The target is a carbonic anhydrase from Streptomyces, possibly a single domain of the full protein; enzymes of this family interconvert carbon dioxide and bicarbonate. The binder is a nanobody, a single antibody domain that reaches its target mainly through three loops, CDR1 to CDR3. Nobody measured binding here: the structures and the effects of every mutation came from a structure prediction model.

Target sequence: MITATTTAATTATAATTPASAALNHRQAHAPAELPSPRALFIACSDSRVVPTLLTGTEPGELHELRTAGHVIPRYRPDAACAIAATLEFALGTLEVPDIVLCGHTHCAALQDDPPATELPLARTWFTRPAHHPGREHTARRPGSGLPRTPEQRHLLAQLHHLRGYPCVTRRLATRRLRLHVWQYNDRTAETLVWDATARAFRPL

Starting nanobody: EVQLVESGGGLVQAGESLRLSCAASGSISSFFAVGWYRQPPGKQREGVAAIILGLKPKYAESVKGRFAISKANAKNTVYLQMNSLRPEDTAVYYCKVEYRGADYWGQGTQVTVSS

In silico complex, binder last:
Amino acid sequence: MITATTTAATTATAATTPASAALNHRQAHAPAELPSPRALFIACSDSRVVPTLLTGTEPGELHELRTAGHVIPRYRPDAACAIAATLEFALGTLEVPDIVLCGHTHCAALQDDPPATELPLARTWFTRPAHHPGREHTARRPGSGLPRTPEQRHLLAQLHHLRGYPCVTRRLATRRLRLHVWQYNDRTAETLVWDATARAFRPL
Amino acid sequence: EVQLVESGGGLVQAGESLRLSCAASGSISSFFAVGWYRQPPGKQREGVAAIILGLKPKYAESVKGRFAISKANAKNTVYLQMNSLRPEDTAVYYCKVEYRGADYWGQGTQVTVSS
Repeated sequence: MITATTTAATTATAATTPASAALNHRQAHAPAELPSPRALFIACSDSRVVPTLLTGTEPGELHELRTAGHVIPRYRPDAACAIAATLEFALGTLEVPDIVLCGHTHCAALQDDPPATELPLARTWFTRPAHHPGREHTARRPGSGLPRTPEQRHLLAQLHHLRGYPCVTRRLATRRLRLHVWQYNDRTAETLVWDATARAFRPL
Repeated sequence: EVQLVESGGGLVQAGESLRLSCAASGSISSFFAVGWYRQPPGKQREGVAAIILGLKPKYAESVKGRFAISKANAKNTVYLQMNSLRPEDTAVYYCKVEYRGADYWGQGTQVTVSS
């Protein structure tokens, strides 16, 4: 039966286009030429966060670093990890001119009691004060203008960690990099930006 | 470094239109943000319009519906179309871009709207 015009057109799409288009697409990585993304976009892996839609950019314009809770571990000179390696690659090899650290509202990693006893790696990963709430409180209140929500506090903690990386610090000092801190609202699709001078999130 | 040159300012009557241009020495498709600011006589510089990455343009409330920012990547130029001009729009208008950790400003172009 020649249902090919209807059914084979849909299945022929899988057979005739995506692999060839993907190999010719900007996302196909050619060894002799490196991509030149406009920014490193650091965001939660939550599927509601779609960086190209959130920024109005095209595929290939952003280098992305996606993790549960957009966590940036503290810098450790003797500890290679995927996040640290990705930061060094984006800044040193790709030479991205900007980093957007983007949190979002209703982050599952920050809501309710995570299953702490059965997910010890997740608990440690999300820098929440699960084991010593009072200690984190006393150790980490650097100023009176603190963010209002737990998501905002977490986002600013990740910013603090990010600024501790030598590849970031040096490029900030030489004006080769700018950091942007955004909070995306996944219900309204609005984005706030952190204004460090005003110590407040403001509409983007 | 990025150099910016504004043009298109001048003296116009209230209700008329002007189009400002900002020619950039670099590729404007690589800038994080482009925008227009203005400094009215005796006041602080204020934002007028901006495009951040590929987002829809943002406008100061006082110019929404009257002004339109756009960019022509092939010409490395940012525009500000200013319609229905009012005397309170009188200011020096500045082009600004954000690129590689720095803000770049043009020298400004004077817009004067007479009543």

Residues are numbered sequentially along each chain. The target's site combined a greasy patch (Val100, Trp182, Leu204) with a strongly basic rim (Arg38, Arg175, Arg176, Arg178) and a few acidic residues (Glu61, Glu95, Asp98).

In the starting model, the binder's CDR1 placed Phe32 against target Asp98, Val100, His180 and Trp182, while the backbones of Ser29 and Phe31 hydrogen-bonded to target Arg38. In CDR2, Ile52 covered Trp182 and Leu204, Leu53 covered Thr55 and Trp182, and Gly54 and Leu55 paired backbone to backbone with Thr55. In CDR3, Glu98 and Asp103 formed salt bridges with target Arg178, the Gly101 backbone hydrogen-bonded to that same arginine, and the Arg100 side chain hydrogen-bonded to the backbone of Glu95 while lying on Pro97.

Each step below changed the best design so far, and its result was compared with that design.

### Step 1: Phe32→Met and Arg100→Met

This pair of mutations, in CDR1 and CDR3, was predicted to be strongly deleterious, so the starting design was kept. The model no longer placed the binder with confidence, leaving no new contacts to read. Phe32 had filled the greasy patch and Arg100 had bonded to the Glu95 backbone. Methionine is greasy but has no aromatic ring, and it cannot replace arginine's hydrogen bond; either loss may have mattered.

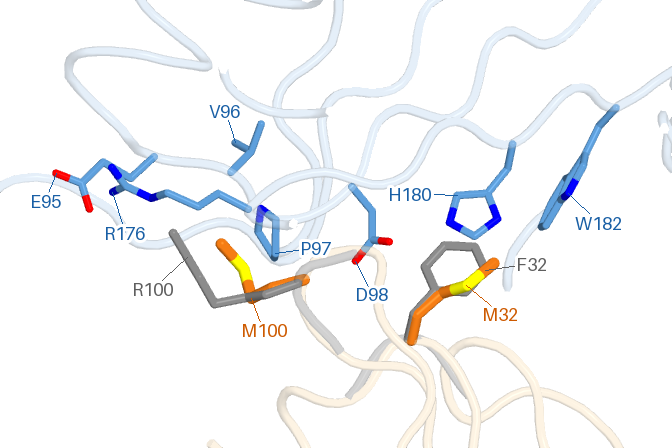
Phe32→Met and Arg100→Met, with the old side chains in gray, the new in orange and target residues including Glu95, Pro97, His180 and Trp182 in blue; the variant is laid onto the earlier pose. Each close-up shows one of several predicted models, with close polar atoms joined by dashes; the text counts only contacts that most of the models share.

### Step 2: Ser29→Gly and Gly54→Ser

Together these CDR1 and CDR2 mutations were predicted to be neutral, and they were not carried forward. Gly29 kept the hydrogen bond to target Arg38, as expected of a bond made by the backbone. Ser54 kept its pairing with Thr55 and added a hydrogen bond to Arg38 and packing on Gly56 and Thr57. The extra contacts brought no predicted gain, and the model does not show why.

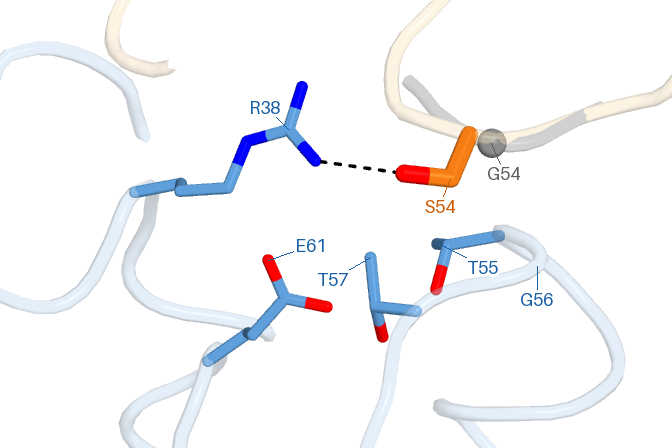
Gly54→Ser beside target Arg38, Thr55, Gly56, Thr57 and Glu61.

### Step 3: Gly54→Asp and Asp103→Glu

The modelled interaction got weaker, and the best design so far stood. Asp54, in CDR2, gained a salt bridge with target Arg38, though it also sat near the like-charged Glu61. In CDR3, Glu103 preserved the salt bridge with Arg178, but neighboring Gly101 lost its backbone hydrogen bond to that arginine. Glutamate's extra length may have disturbed the loop, though the pair leaves the blame unassigned.

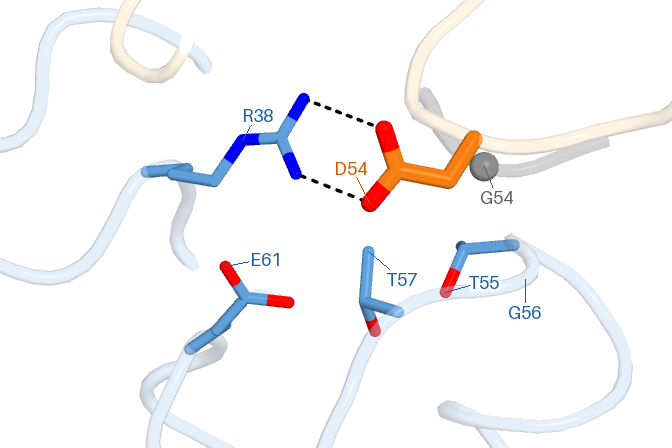
Gly54→Asp beside target Arg38, Thr55, Gly56, Thr57 and Glu61.

### Step 4: Phe31→Asp and Ile52→Asn

A large predicted loss followed from this pair, which was dropped. The binding pose became uncertain. Phe31 had contributed a backbone bond to target Arg38, which a new side chain need not break. Ile52 had used its side chain, covering Trp182 and Leu204. Polar asparagine is a poor match for that greasy surface, a plausible but unproven cause.

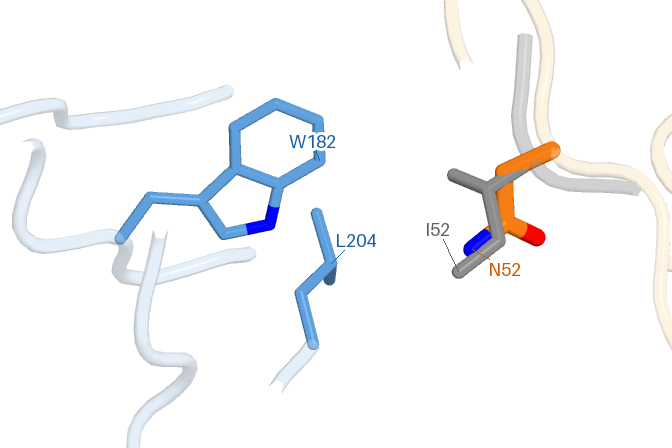
Ile52→Asn near target Trp182 and Leu204, with the variant laid onto the earlier pose.

### Step 5: Gly101→Trp and Ala102→Tyr

These neighboring CDR3 mutations were predicted to make the design bind worse, and it was set aside. Trp101 packed on target Pro97 and Arg176 and hydrogen-bonded to the Arg176 backbone, while the backbone of Tyr102 took over the bond to Arg178. Elsewhere, however, Leu53 left Trp182, Arg100 left Pro97, and Glu98 came near the like-charged Asp98. Two bulky side chains probably shifted the binder, costing older contacts.

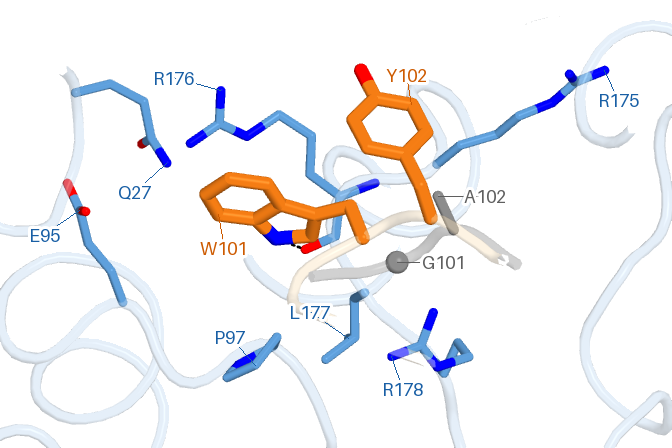
Gly101→Trp and Ala102→Tyr near target Pro97, Arg175, Arg176 and Arg178, with the old binder laid onto the new pose.

### Step 6: Phe32→Ile and Leu53→Tyr

Here the prediction was strongly deleterious, and nothing was carried forward. Confidence in the pose was lost again. Both original residues, one in CDR1 and one in CDR2, had touched target Trp182. Isoleucine is greasy but lacks a ring, while tyrosine is larger and more polar than leucine; neither mutation can be judged separately.

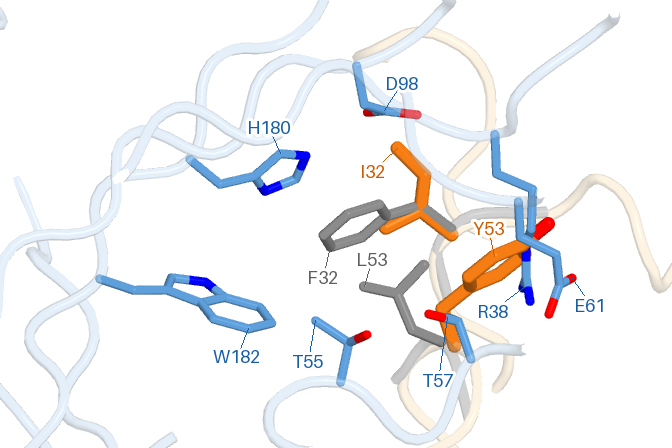
Phe32→Ile and Leu53→Tyr around target Thr55, Asp98, His180 and Trp182, with the variant laid onto the earlier pose.

### Step 7: Phe32→Tyr and Gly54→Ser

This pair, too, was predicted to bind far worse, leaving the best design so far in place. No reliable pose emerged. Ser54 had been tolerated in Step 2, which casts suspicion on Tyr32. Tyrosine keeps the aromatic ring but adds a polar hydroxyl, which may be unwelcome where Phe32 met Val100 and Trp182.

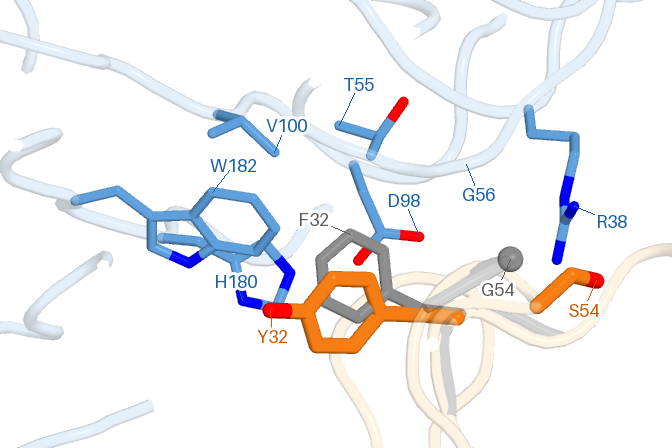
Phe32→Tyr and Gly54→Ser near target Arg38, Thr55, Val100, His180 and Trp182, with the variant laid onto the earlier pose.

### Step 8: Glu98→Asn and Arg100→Thr

Both mutations fell in CDR3, and together they were predicted to be deleterious; they were not kept. Asn98 still lay against target Arg178 but, being uncharged, could not form the salt bridge. Thr100, much shorter than arginine, lost the hydrogen bond to the Glu95 backbone and made only slight contact with the target. The Gly101 backbone bond to Arg178 also vanished. Losing charge and reach offers a reasonable explanation.

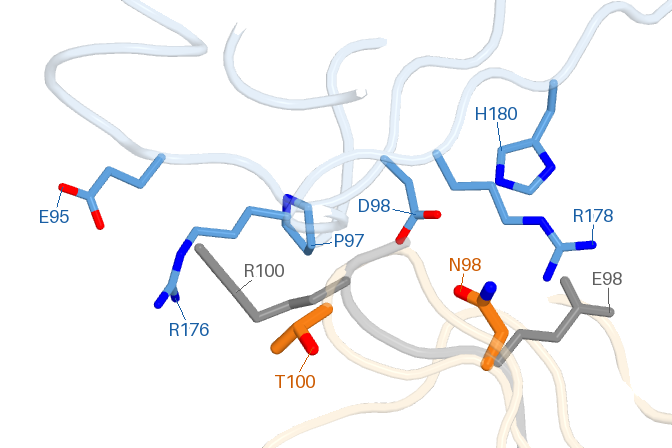
Glu98→Asn and Arg100→Thr near target Glu95, Pro97, Arg176 and Arg178.

### Step 9: Leu53→His and Gly101→Asn

The predicted loss was large, and the design did not advance. The model gave no trustworthy placement. Leu53 had covered target Thr55 and Trp182, a role that polar histidine may fill poorly. Gly101 had met Arg178 through its backbone, so asparagine's added bulk, rather than a lost side chain, is the likelier concern there.

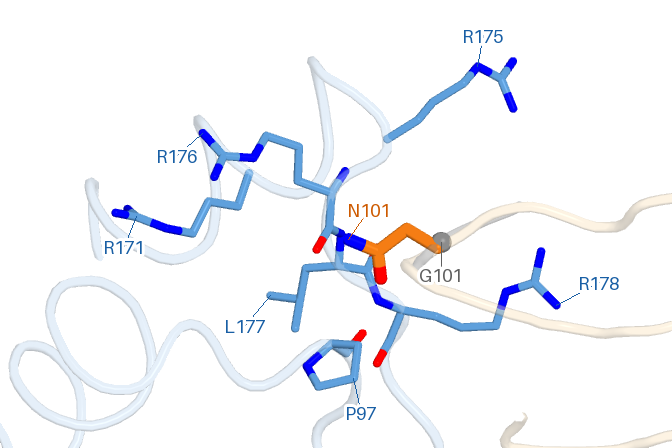
Gly101→Asn near target Pro97, Arg175, Arg176 and Arg178, with the variant laid onto the earlier pose.

### Step 10: Phe32→Thr and Arg100→Ile

Another strongly deleterious prediction left the best design so far unchanged. The pose was again unreliable. Threonine is small and partly polar, a weak substitute for a phenylalanine on the greasy patch, and isoleucine cannot make the hydrogen bond that Arg100 gave to the backbone of target Glu95. The two effects cannot be separated.

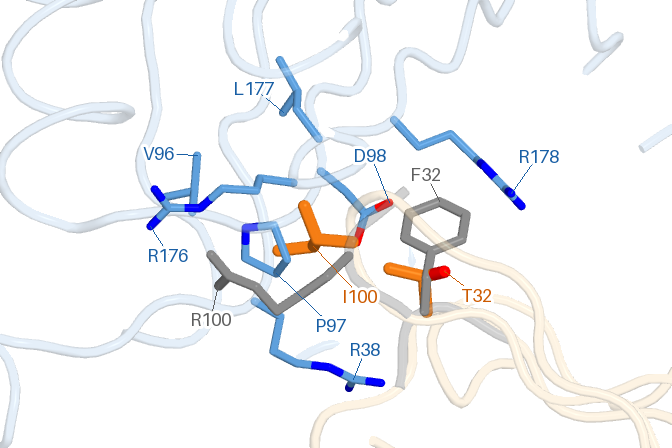
Phe32→Thr and Arg100→Ile near target Val96, Pro97, Asp98 and Arg178, with the variant laid onto the earlier pose.

### Step 11: Lys58→Gln and Gly101→Lys

This combination was predicted to bind far worse and was rejected, although its pose could be read. In CDR2, Gln58 packed on target Leu204, which Lys58 had only grazed. In CDR3, Lys101 lay on Arg176, placing two positive charges together, and the backbone bond to Arg178 disappeared. Leu53 also lost Trp182, and Arg100 its bond to Glu95. Charge repulsion probably contributed.

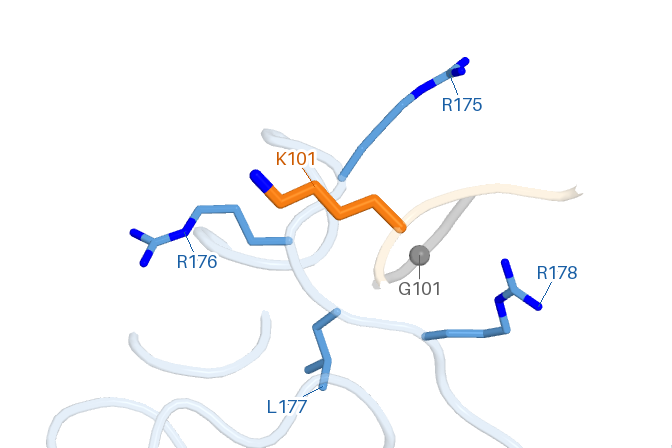
Gly101→Lys beside target Arg175, Arg176, Leu177 and Arg178.

### Step 12: Phe32→Met and Leu55→Glu

For this CDR1 and CDR2 pair the model predicted a large loss, so it went no further. Its pose was not dependable. Methionine again removed the ring facing target Trp182. Leu55 had paired with Thr55 through its backbone and packed on it through its side chain; a charged glutamate might disturb that packing, but its own effect is unknown.

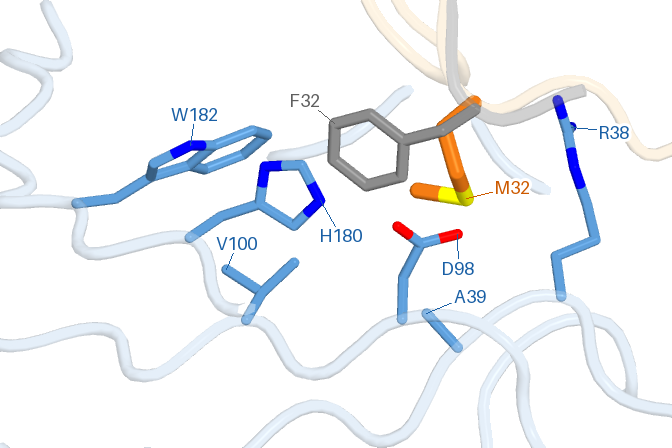
Phe32→Met near target Asp98, Val100, His180 and Trp182, with the variant laid onto the earlier pose.

### Step 13: Ile52→Asp and Lys58→Phe

The modelled interaction became much weaker with these two CDR2 mutations, and neither was retained. Once more the model could not settle the pose. Asp52 would set a negative charge against target Trp182 and Leu204, where Ile52 had been greasy, a likely penalty. What Phe58 did alone cannot be told.

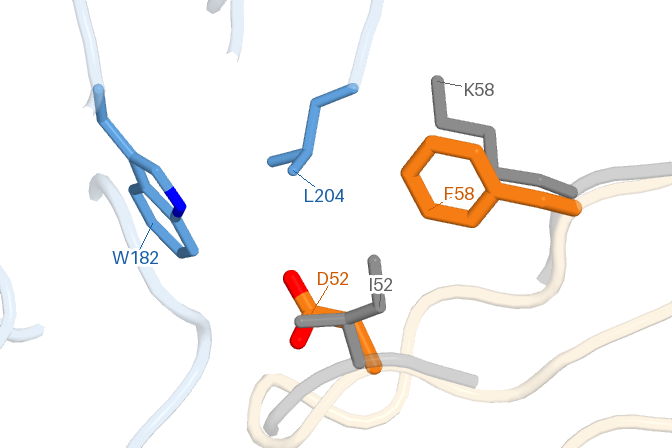
Ile52→Asp and Lys58→Phe near target Trp182 and Leu204, with the variant laid onto the earlier pose.

### Step 14: Gly54→Asp and Gly101→Ala

This pair was predicted to be beneficial and became the best design so far. Asp54 again paired with Thr55 and formed a salt bridge with target Arg38, despite nearby Glu61. Ala101 kept the backbone bond to Arg178 and added packing on Arg176, Leu177 and Arg178. Leu53 gave up its contact with Trp182. A new opposite-charge pair and a small, uncharged CDR3 side chain plausibly outweighed that loss.

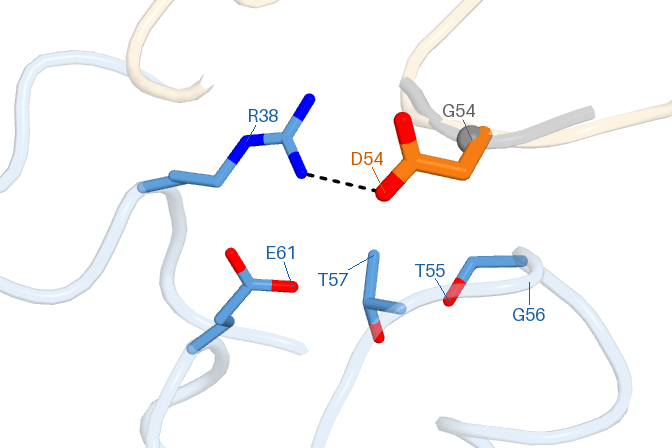
Gly54→Asp beside target Arg38, Thr55, Gly56, Thr57 and Glu61.

### Step 15: Leu53→Lys and Ala101→Tyr

Measured against the improved design, these mutations carried a large predicted loss and were discarded. The pose lost its certainty. Lys53 introduced a positive charge on a site already rich in arginine, and Tyr101 replaced a small side chain with a bulky one. Either could have been harmful.

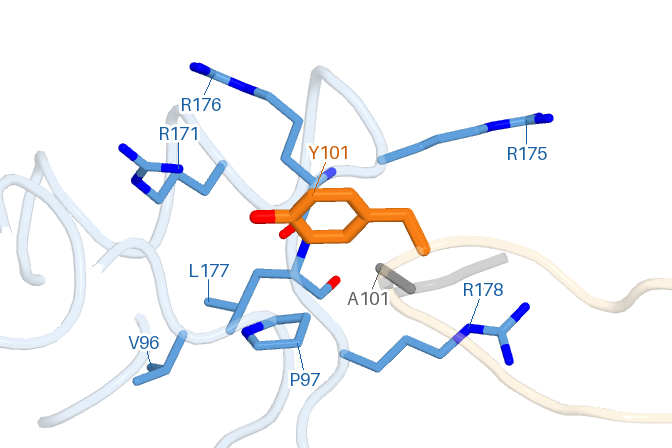
Ala101→Tyr near target Pro97, Arg175, Arg176 and Arg178, with the variant laid onto the earlier pose.

### Step 16: Leu55→Ser and Ala102→Gln

A predicted gain made this the new best design so far. Ser55 kept both the backbone pairing and the packing on target Thr55, so the larger leucine was evidently not needed for them. In CDR3, Gln102 hydrogen-bonded through its side chain to the backbone of Arg175, where Ala102 had barely made contact. Ile52 lost Leu204 but remained on Trp182. The new polar bond may explain the gain, though the mutations were not tested apart.

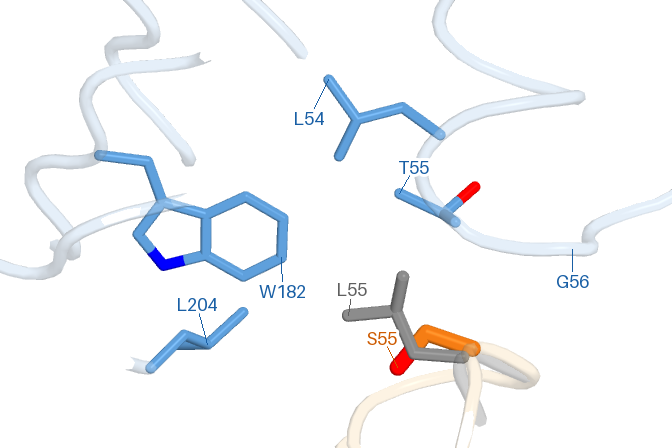
Leu55→Ser near target Leu54, Thr55, Gly56, Trp182 and Leu204.

### The overall best design

The design from Step 16 was the overall best, with a large predicted gain over the start. It carried Gly54→Asp, Leu55→Ser, Gly101→Ala and Ala102→Gln, and its modelled interface was confident.

Final nanobody: EVQLVESGGGLVQAGESLRLSCAASGSISSFFAVGWYRQPPGKQREGVAAIILDSKPKYAESVKGRFAISKANAKNTVYLQMNSLRPEDTAVYYCKVEYRAQDYWGQGTQVTVSS

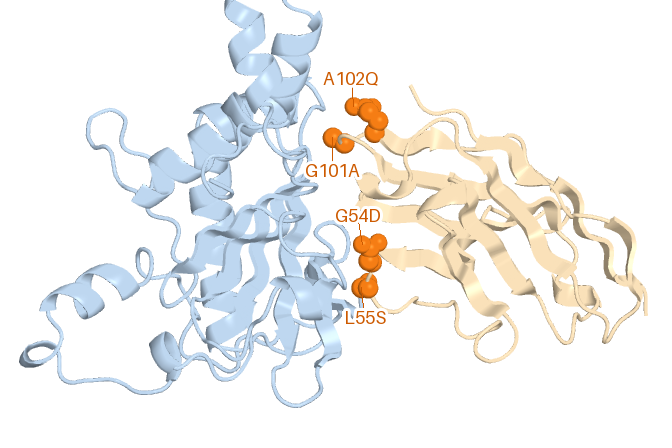
The whole final complex, with the target in pale blue, the binder in pale orange and the side chains that differ from the start as orange spheres.

### What this target wants from a binder

The predictions favored a greasy center. Phe32 sat on the patch around target Val100 and His180, and every replacement tried (Met, Ile, Tyr, Thr) came with a large predicted loss, always alongside another mutation. Ile52 belonged against Trp182; polar or acidic substitutes fared badly, again only in pairs. Leu53 is also best left alone, since Tyr, His and Lys all appeared in failing pairs.

Around that center, the target's arginines favored acidic partners. Glu98 and Asp103 held Arg178, and Asp54 reached Arg38, although Asp54 appeared in both a losing and a winning pair. Arg100 suited the Glu95 backbone and Pro97, and no replacement tried there came out ahead.

Position 101 favored a small, uncharged residue: alanine was part of a gain, whereas Trp, Asn, Lys and Tyr all accompanied losses. Serine at 55 and glutamine at 102 looked favorable together, but their separate shares are unknown. The predictions therefore advise against polar groups on the greasy patch, positive charge beside the arginines at positions 53 and 101, and bulk at position 101.